Mutations at the interface of a nanobody with a DUF3139 domain

The target is a DUF3139 domain-containing protein from Bacillaceae. The site is built from helices and strands that mix charged, polar and nonpolar groups, so a binder has to cover the nonpolar surface while replacing the hydrogen bonds that polar groups lose as water leaves. All complexes described here are computed models, and the binding outcomes are predicted from them rather than measured.

Target sequence: MKKKVVKILLVMSVGMNAYWLVKHYAFDRMYDPDEKEQIILNEMIQRTIESKDYQEIAKTKDIKAIESSMDKNKGGRYPYYFNVSVRTTEGTYLFGCSDEQCTDIEKYGETYSIYQDEKPRLPLE

Starting nanobody (VHH): QVQLQESGGGLVQAGSSLRLACAATGSNFIFNLMGWYRQAPGKQRGMVAIISITGRTTYADSVKGRFTISRDNAKNTVYLQMNSLKPEDTATYYCHALVSNPGSSSVSAYLYWGQGTQVTVSS

This is the structural model for those sequences.
């Protein structure tokens, strides 16, 4: 009886450790940027602001927010899985690397925003 | 609530210097990027200088070598040292900040603007 309980506890412990390992390496690494990736995400915002496409948008549009993000699952290969969105009152513009060396950041798409007047939802207030 | 307060503008003669300051207030925020834009009458607002939290700087071509941007991360304050001022530098100067919440799995940042401070450079 005591030996069966010890075996059950060992199996549960191994299972919990395996779950956390899979979660860490399969899911968290796909979406949670490491230290170097966080530096890249911040640099991409600055490079977007410097880009020709952004400067043309900023001449006539009211910029509300800029977000950089990483999605290794659906965003393609390095460096294309890094993206910047620029939200304006008239829509959202999508920016990314122009090539594998990320020589330039360029606009590659746009969407219309139904939340153009929406205030920030979290503790920026 | 994030608020930006500019100071240091004024009227000066060409060749003079001015130092602008912009203090940002708000608890539990990250000021990813701070900087200065300017707008002269009849012109579009344009970037003057920006500086990231890691100290990376970018300047407009028209001010390189004359203007220096710096920041004090402990005070969340950005400075613009403007040397060798020209009449073409006459404009309203706006403090600009890109601000995010700590702990996000993405960098989601919102733009804040100050009220502007007038810089007038006479011949």
């Amino acid at each position: 009886m005591k030996k069966k309980v010890v075996k059950i506890l060992l199996v549960m412990s191994v299972g919990m450790n395996a779950y956390w390992l899979v979660k860490h390496y399969a899911f968290d690494r796909m979406y949670d940027p490491d230290e170097k990736e966080q530096i890249i995400l911040n640099e991409m915002i600055q490079r977007t602001i410097e880009s020709k496409d952004y400067q043309e948008i900023a001449k006539t549009k009211d910029i509300k927010a800029i977000e950089s993000s990483m999605d290794k699952n659906k965003g393609g290969r390095y460096p294309y899985y890094f993206n910047v969105s620029v939200r304006t009152t008239e829509g959202t513009y999508l920016f990314g690397c122009s090539d594998e060396q990320c020589t330039d950041i360029e606009k590659y798409g746009e969407t219309y925003s139904i939340y153009q007047d929406e205030k920030p939802r979290l503790p920026l207030e | 609530q994030v608020q930006l307060q500019e100071s240091g503008g004024g009227l000066v003669q060409a060749g003079s210097s001015l130092r602008l300051a912009c203090a940002a207030t708000g608890s539990n925020f990250i000021f990813n990027l701070m900087g200065w834009y300017r707008q002269a009458p009849g012109k579009q607002r344009g970037m003057v200088a920006i500086i990231s939290i890691t100290g990376r700087t970018t300047y407009a071509d028209s001010v390189k070598g004359r203007f220096t941007i710096s920041r004090d991360n402990a005070k969340n304050t950005v400075y613009l040292q403007m040397n060798s001022l020209k009449p073409e530098d006459t404009a309203t100067y706006y403090c600009h900040a890109l601000v995010s919440n700590p702990g996000s799995s993405s960098v989601s940042a919102y733009l804040y603007w100050g009220q502007g401070t007038q810089v007038t450079v006479s011949s």

Numbering is sequential along each chain and follows no antibody scheme. Mutations are always in the nanobody, and each variant is made from and compared with the parent, the best design so far.

The first variant combines I53S in CDR2 with P102Y and S108T in CDR3. The starting design has no reliable modeled placement, so the old residues have no assignable contacts. Predicted affinity increases greatly, and the variant becomes the parent. Y102 lies against target N42 and hydrogen bonds to it, T108 grazes target A65, I66, E67 and R87, and S53 makes no lasting contact. The new hydrogen bond may help, as may freeing the loop backbone from proline, but the contributions cannot be separated.

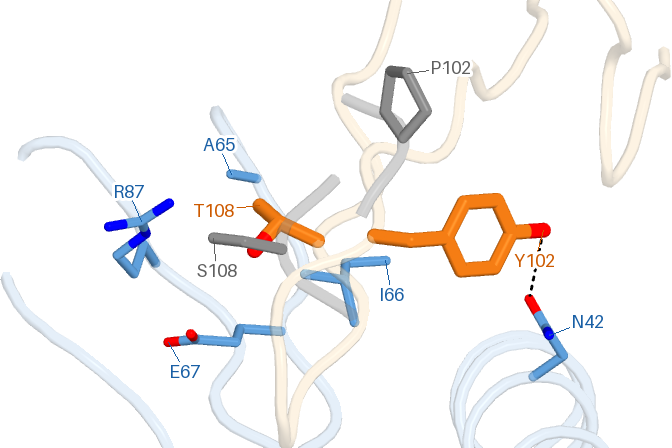
S108T and P102Y near target N42, A65, I66, E67 and R87, with old side chains in gray, new ones in orange and target residues in blue. Here and below, any dashes link polar atoms that lie close in one sampled model; the discussion ignores those that don't recur across predictions.

Y102V, A109I and Y110V all fall in CDR3. In the parent, Y102 bonds to target N42, A109 rests on target I45 and pairs its backbone with that of I66, and Y110 covers target A65. The variant is predicted to bind much more weakly and is dropped. It has no dependable binding geometry. Valine cannot reproduce the tyrosine hydrogen bond, and isoleucine may be too bulky where the backbones approach closely.

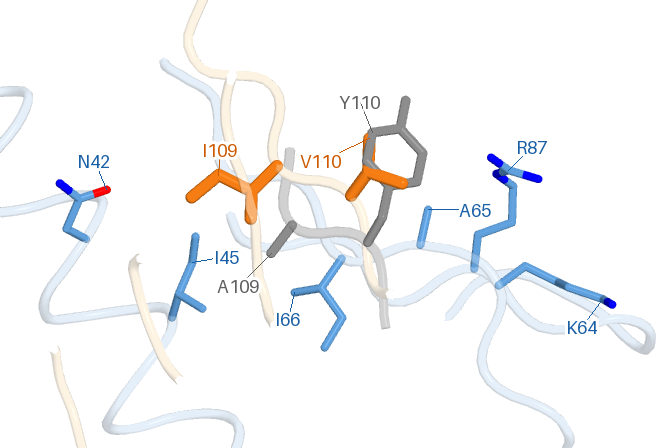
A109I and Y110V with target N42, I45, K64, A65, I66 and R87.

The next variant carries T58I, S100T and T108Q. T58 in CDR2 hydrogen bonds to target E50, while S100 in CDR3 only brushes target N42, and T108 the strand around target E67. Predicted affinity decreases sharply, so the parent stays. With no trustworthy complex to inspect, the cause remains uncertain, although crowding of the strand by the longer glutamine is one possibility.

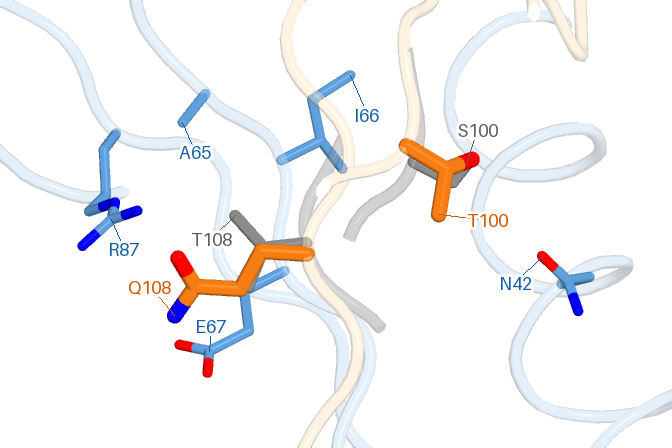
T108Q and S100T, laid onto the parent's pose, with target N42, A65, I66, E67 and R87.

L33I changes a CDR1 leucine that sits against target Q46, and S100N replaces the serine at the edge of target N42. The pair is predicted to strengthen binding and is carried forward. I33 reaches target I49 as well as Q46, N100 hydrogen bonds to target N42, and nanobody L111 gains a backbone hydrogen bond with target K64. Isoleucine's branching may fit this helix better, and asparagine probably spans a gap that serine cannot. Either could account for the gain.

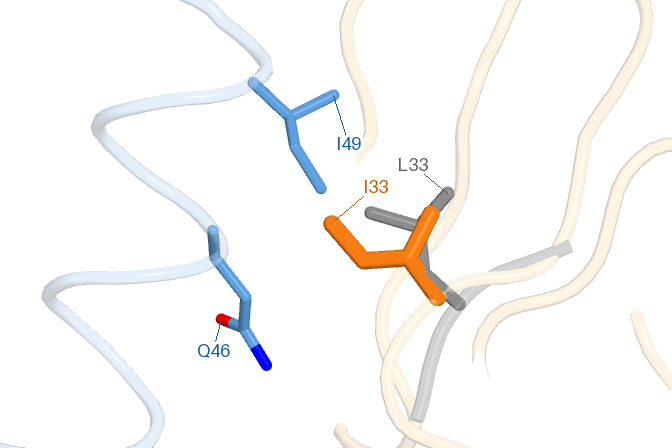
L33I with target Q46 and I49.

N32A in CDR1 is then combined with S52N and R56K in CDR2. N32 lightly contacts target N42, I45 and Q46, S52 grazes target Q46, and R56 forms salt bridges with target E43 and E50. This variant is predicted to bind more weakly and is not kept. N52 gains a hydrogen bond to target Q46, but A32 has no persistent contact and K56 pairs only with target E50. Arginine's broad guanidinium group is probably better than lysine's amine at spanning the glutamates.

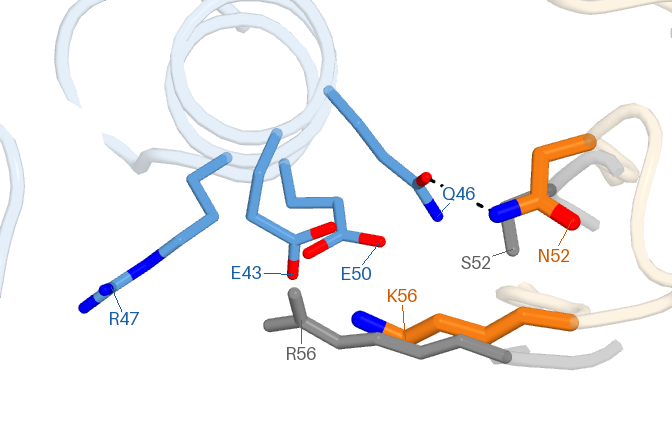
R56K and S52N with target E43, Q46, R47 and E50.

S52Y and R56Y revisit the serine beside target Q46 and the bridging arginine. They come with S105I in CDR3, where the serine backbone bonds to that of target M70. These mutations are predicted to weaken binding greatly and are discarded. The model no longer places the nanobody reliably. Tyrosine cannot form the salt bridges, and the added bulk at 52 or 105 may also interfere.

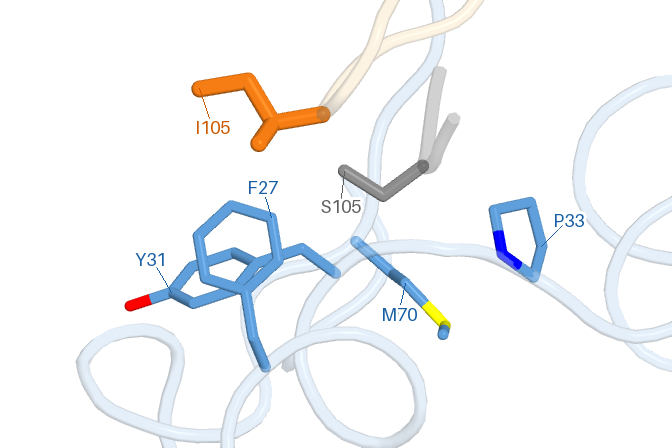
S105I with target F27, Y31, P33 and M70.

I33L, S52A and N100I all face the same target helix, where I33 contacts target Q46 and I49, S52 skims target Q46, and N100 bonds to target N42. Predicted affinity decreases, and the parent is retained. L33 and A52 keep the same partners, while I100 trades the hydrogen bond for packing against target N42, I45 and Q46. Other contacts shift: nanobody S106 gains a bond to target E67, for example, while the bonds from T58 to target E50 and from S105 to target M70 disappear. A polar partner for target N42 may be worth more than extra nonpolar contact, though the rearrangement clouds this reading.

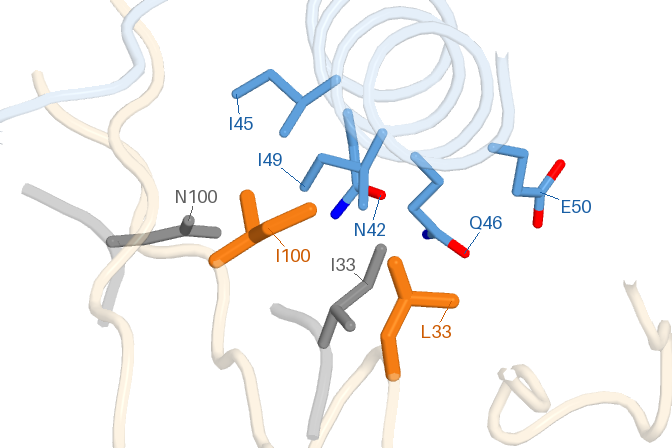
I33L and N100I with target N42, I45, Q46, I49 and E50.

N28T and F31I alter CDR1 residues that have no stable target contact, and S105G removes the side chain of the residue paired with target M70. Predicted affinity is essentially unchanged, and the parent stays. T28 and I31 remain unengaged, and G105 keeps the backbone bond, which appears not to need a side chain.

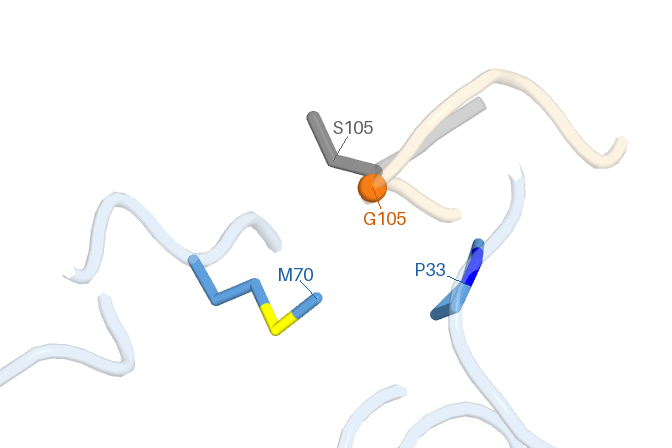
S105G with target P33 and M70.

S105G is next combined with T58S and L98F. In the parent, S105 pairs with target M70, T58 touches and hydrogen bonds to target E50, and L98 in CDR3 leans on target I49. The variant is predicted to bind more tightly and becomes the parent. F98 contacts target I49 and I66, and G105 makes backbone bonds with target Y31 and M70. S58 loses touch with the target, and nanobody L111 stops packing against target A65 and I66. A plausible source of the gain is the larger aromatic ring filling nonpolar space between helix and strand, although this mutation is not tested alone.

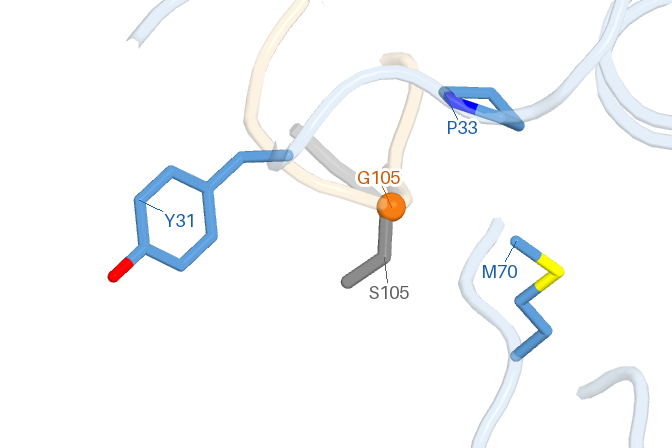
S105G with target Y31, P33 and M70.

Another variant adds F31I to the reversions S58T and F98L. Of the old residues, only F98 engages the target, at I49 and I66. The set is predicted to weaken binding and is rejected. L98 reaches only target I49, T58 just grazes target E50, and I31 stays free. Despite some new contacts elsewhere, hydrogen bonds from nanobody Y37 to target Q55 and from L111 to target K64 are lost. Since G105 is retained and F31I belonged to a neutral variant, the preceding gain probably depends on F98, S58 or both.

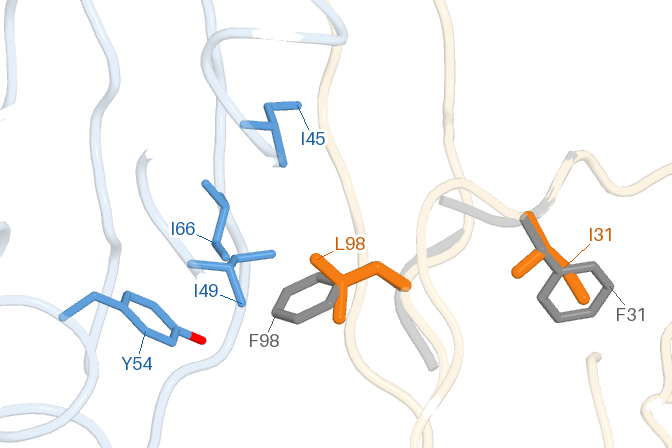
F98L and F31I with target I45, I49, Y54 and I66.

S104P and Y110F lie in CDR3, where S104 touches target Y31 and bonds to its backbone, and Y110 covers target A65. The variant is predicted to bind about as tightly as the parent, which is kept. P104 loses the contact, whereas F110 still covers target A65. Neither the serine's hydrogen bond nor the tyrosine's hydroxyl seems essential.

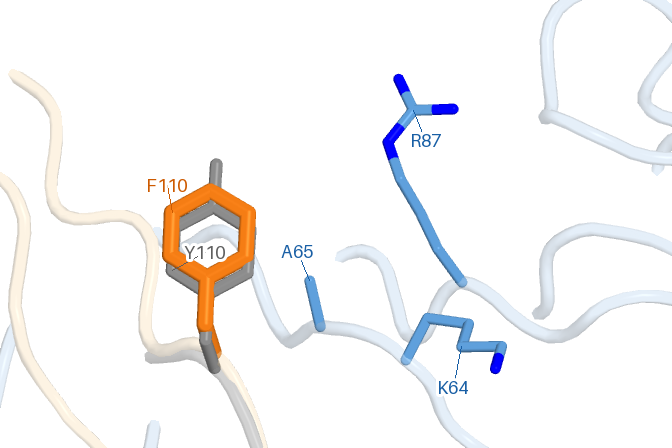
Y110F with target K64, A65 and R87.

I33L, G103K and Y110R replace the isoleucine on target Q46 and I49, a CDR3 glycine that brushes target D32 and P33, and the ring over target A65. Predicted affinity decreases steeply, and the variant is set aside. L33 keeps its partners, but neither K103 nor R110 finds a steady one. Nanobody S106 gains a bond to target E67, while the salt bridge to target E43 and the backbone bonds to target M70 and K64 are lost. The long cationic side chains may unsettle CDR3, especially at 110, near the like charges of target K64 and R87.

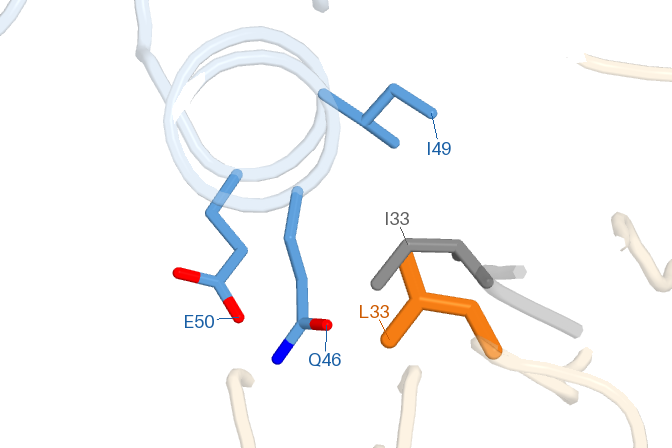
I33L with target Q46, I49 and E50.

V99E changes a CDR3 valine with no regular target contact, and Y110F again alters the ring on target A65. Predicted binding stays about level, so the parent remains. E99 is also unengaged and F110 preserves the packing, suggesting that a charge is tolerated at 99 because it lies outside the contact surface.

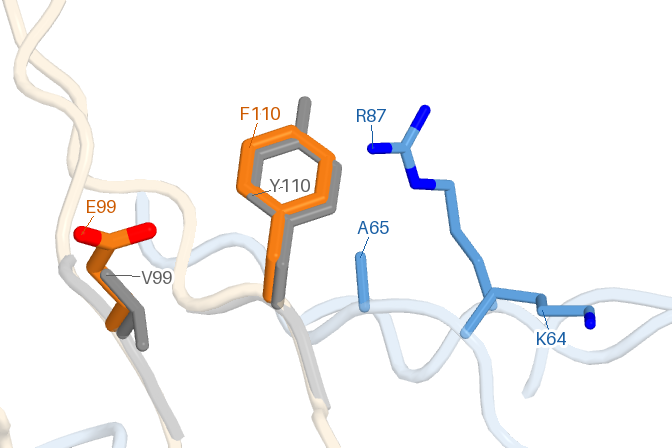
Y110F and V99E with target K64, A65 and R87.

I33A and T108A shorten the isoleucine on target Q46 and I49 and the threonine that, in this parent, rests on target E67. The variant is predicted to bind far more weakly and is dropped. A108 still touches target E67, but A33 keeps only target I49. Nanobody S53 gains a hydrogen bond to target Q46, and G105 loses its bond to target M70. Poorer packing on the helix may be responsible, as may the loss of threonine's preference for an extended backbone.

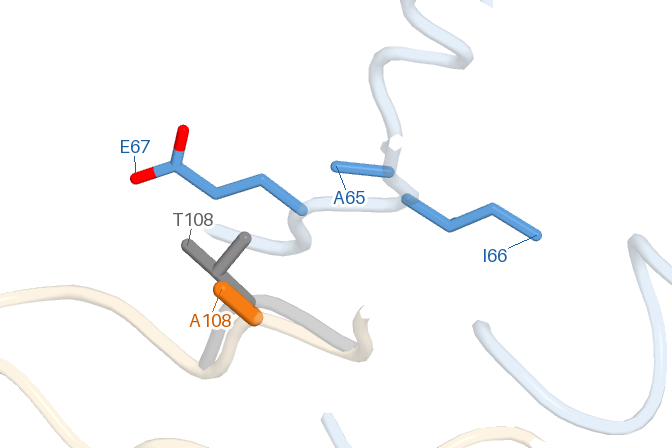
T108A with target A65, I66 and E67.

T108A, at the contact with target E67, is also paired with I50K in CDR2, where isoleucine lies against target I49 and E50. The combination is predicted to weaken binding severely, and the parent stands. No credible complex emerges. Although lysine could in principle pair with target E50, burying its charge beside target I49 may be costly. T108A is present in this variant and the previous one, however, and could contribute to both losses.

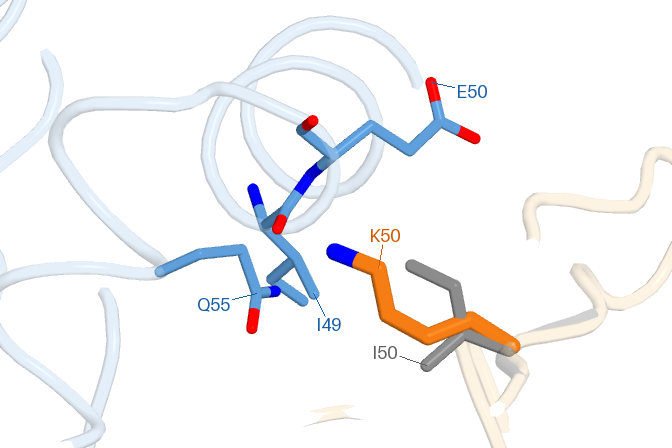
I50K, laid onto the parent's pose, with target I49, E50 and Q55.

The best design overall carries L33I, I53S, T58S, L98F, S100N, P102Y, S105G and S108T. It has a confidently modeled interface and is predicted to bind much more tightly than the starting nanobody.

Final sequence: QVQLQESGGGLVQAGSSLRLACAATGSNFIFNIMGWYRQAPGKQRGMVAIISSTGRTSYADSVKGRFTISRDNAKNTVYLQMNSLKPEDTATYYCHAFVNNYGSGSVTAYLYWGQGTQVTVSS

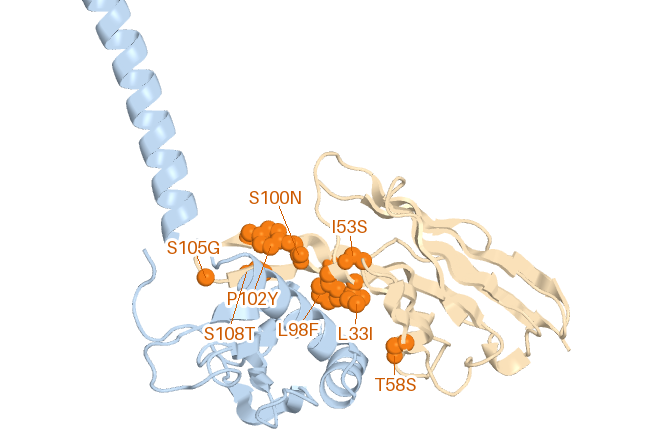
The final complex, with the target in pale blue, the nanobody in pale orange and side chains that differ from the start as orange spheres.

The predictions favor a CDR3 that runs along the target strand, with the backbones of G105, V107, A109 and L111 bonded to target M70, S68, I66 and K64, respectively. This stretch does best with small residues at 105 and 109, threonine at 108 and an aromatic ring at 110. Nonpolar I33, I50 and F98 gather around target I49, while V107 and A109 cover target I45. The polar residues of that helix are met by N100 and Y102 at target N42, N32 at target Q46, and R56 between target E43 and E50. Framework Y37, Q44, R45 and M47 add contacts from target Q55 to K61, but are not varied.

Nanobody positions 28, 31, 99 and 104 appear tolerant of the substitutions tried. The predictions disfavor variants that put bulky branched residues at 105 or 109, replace R56, remove a hydrogen bond to target N42, trim 33 and 108 to alanine, or introduce positive charge at 50, 103 or 110. Because every variant combines mutations, these preferences at individual positions remain inferences.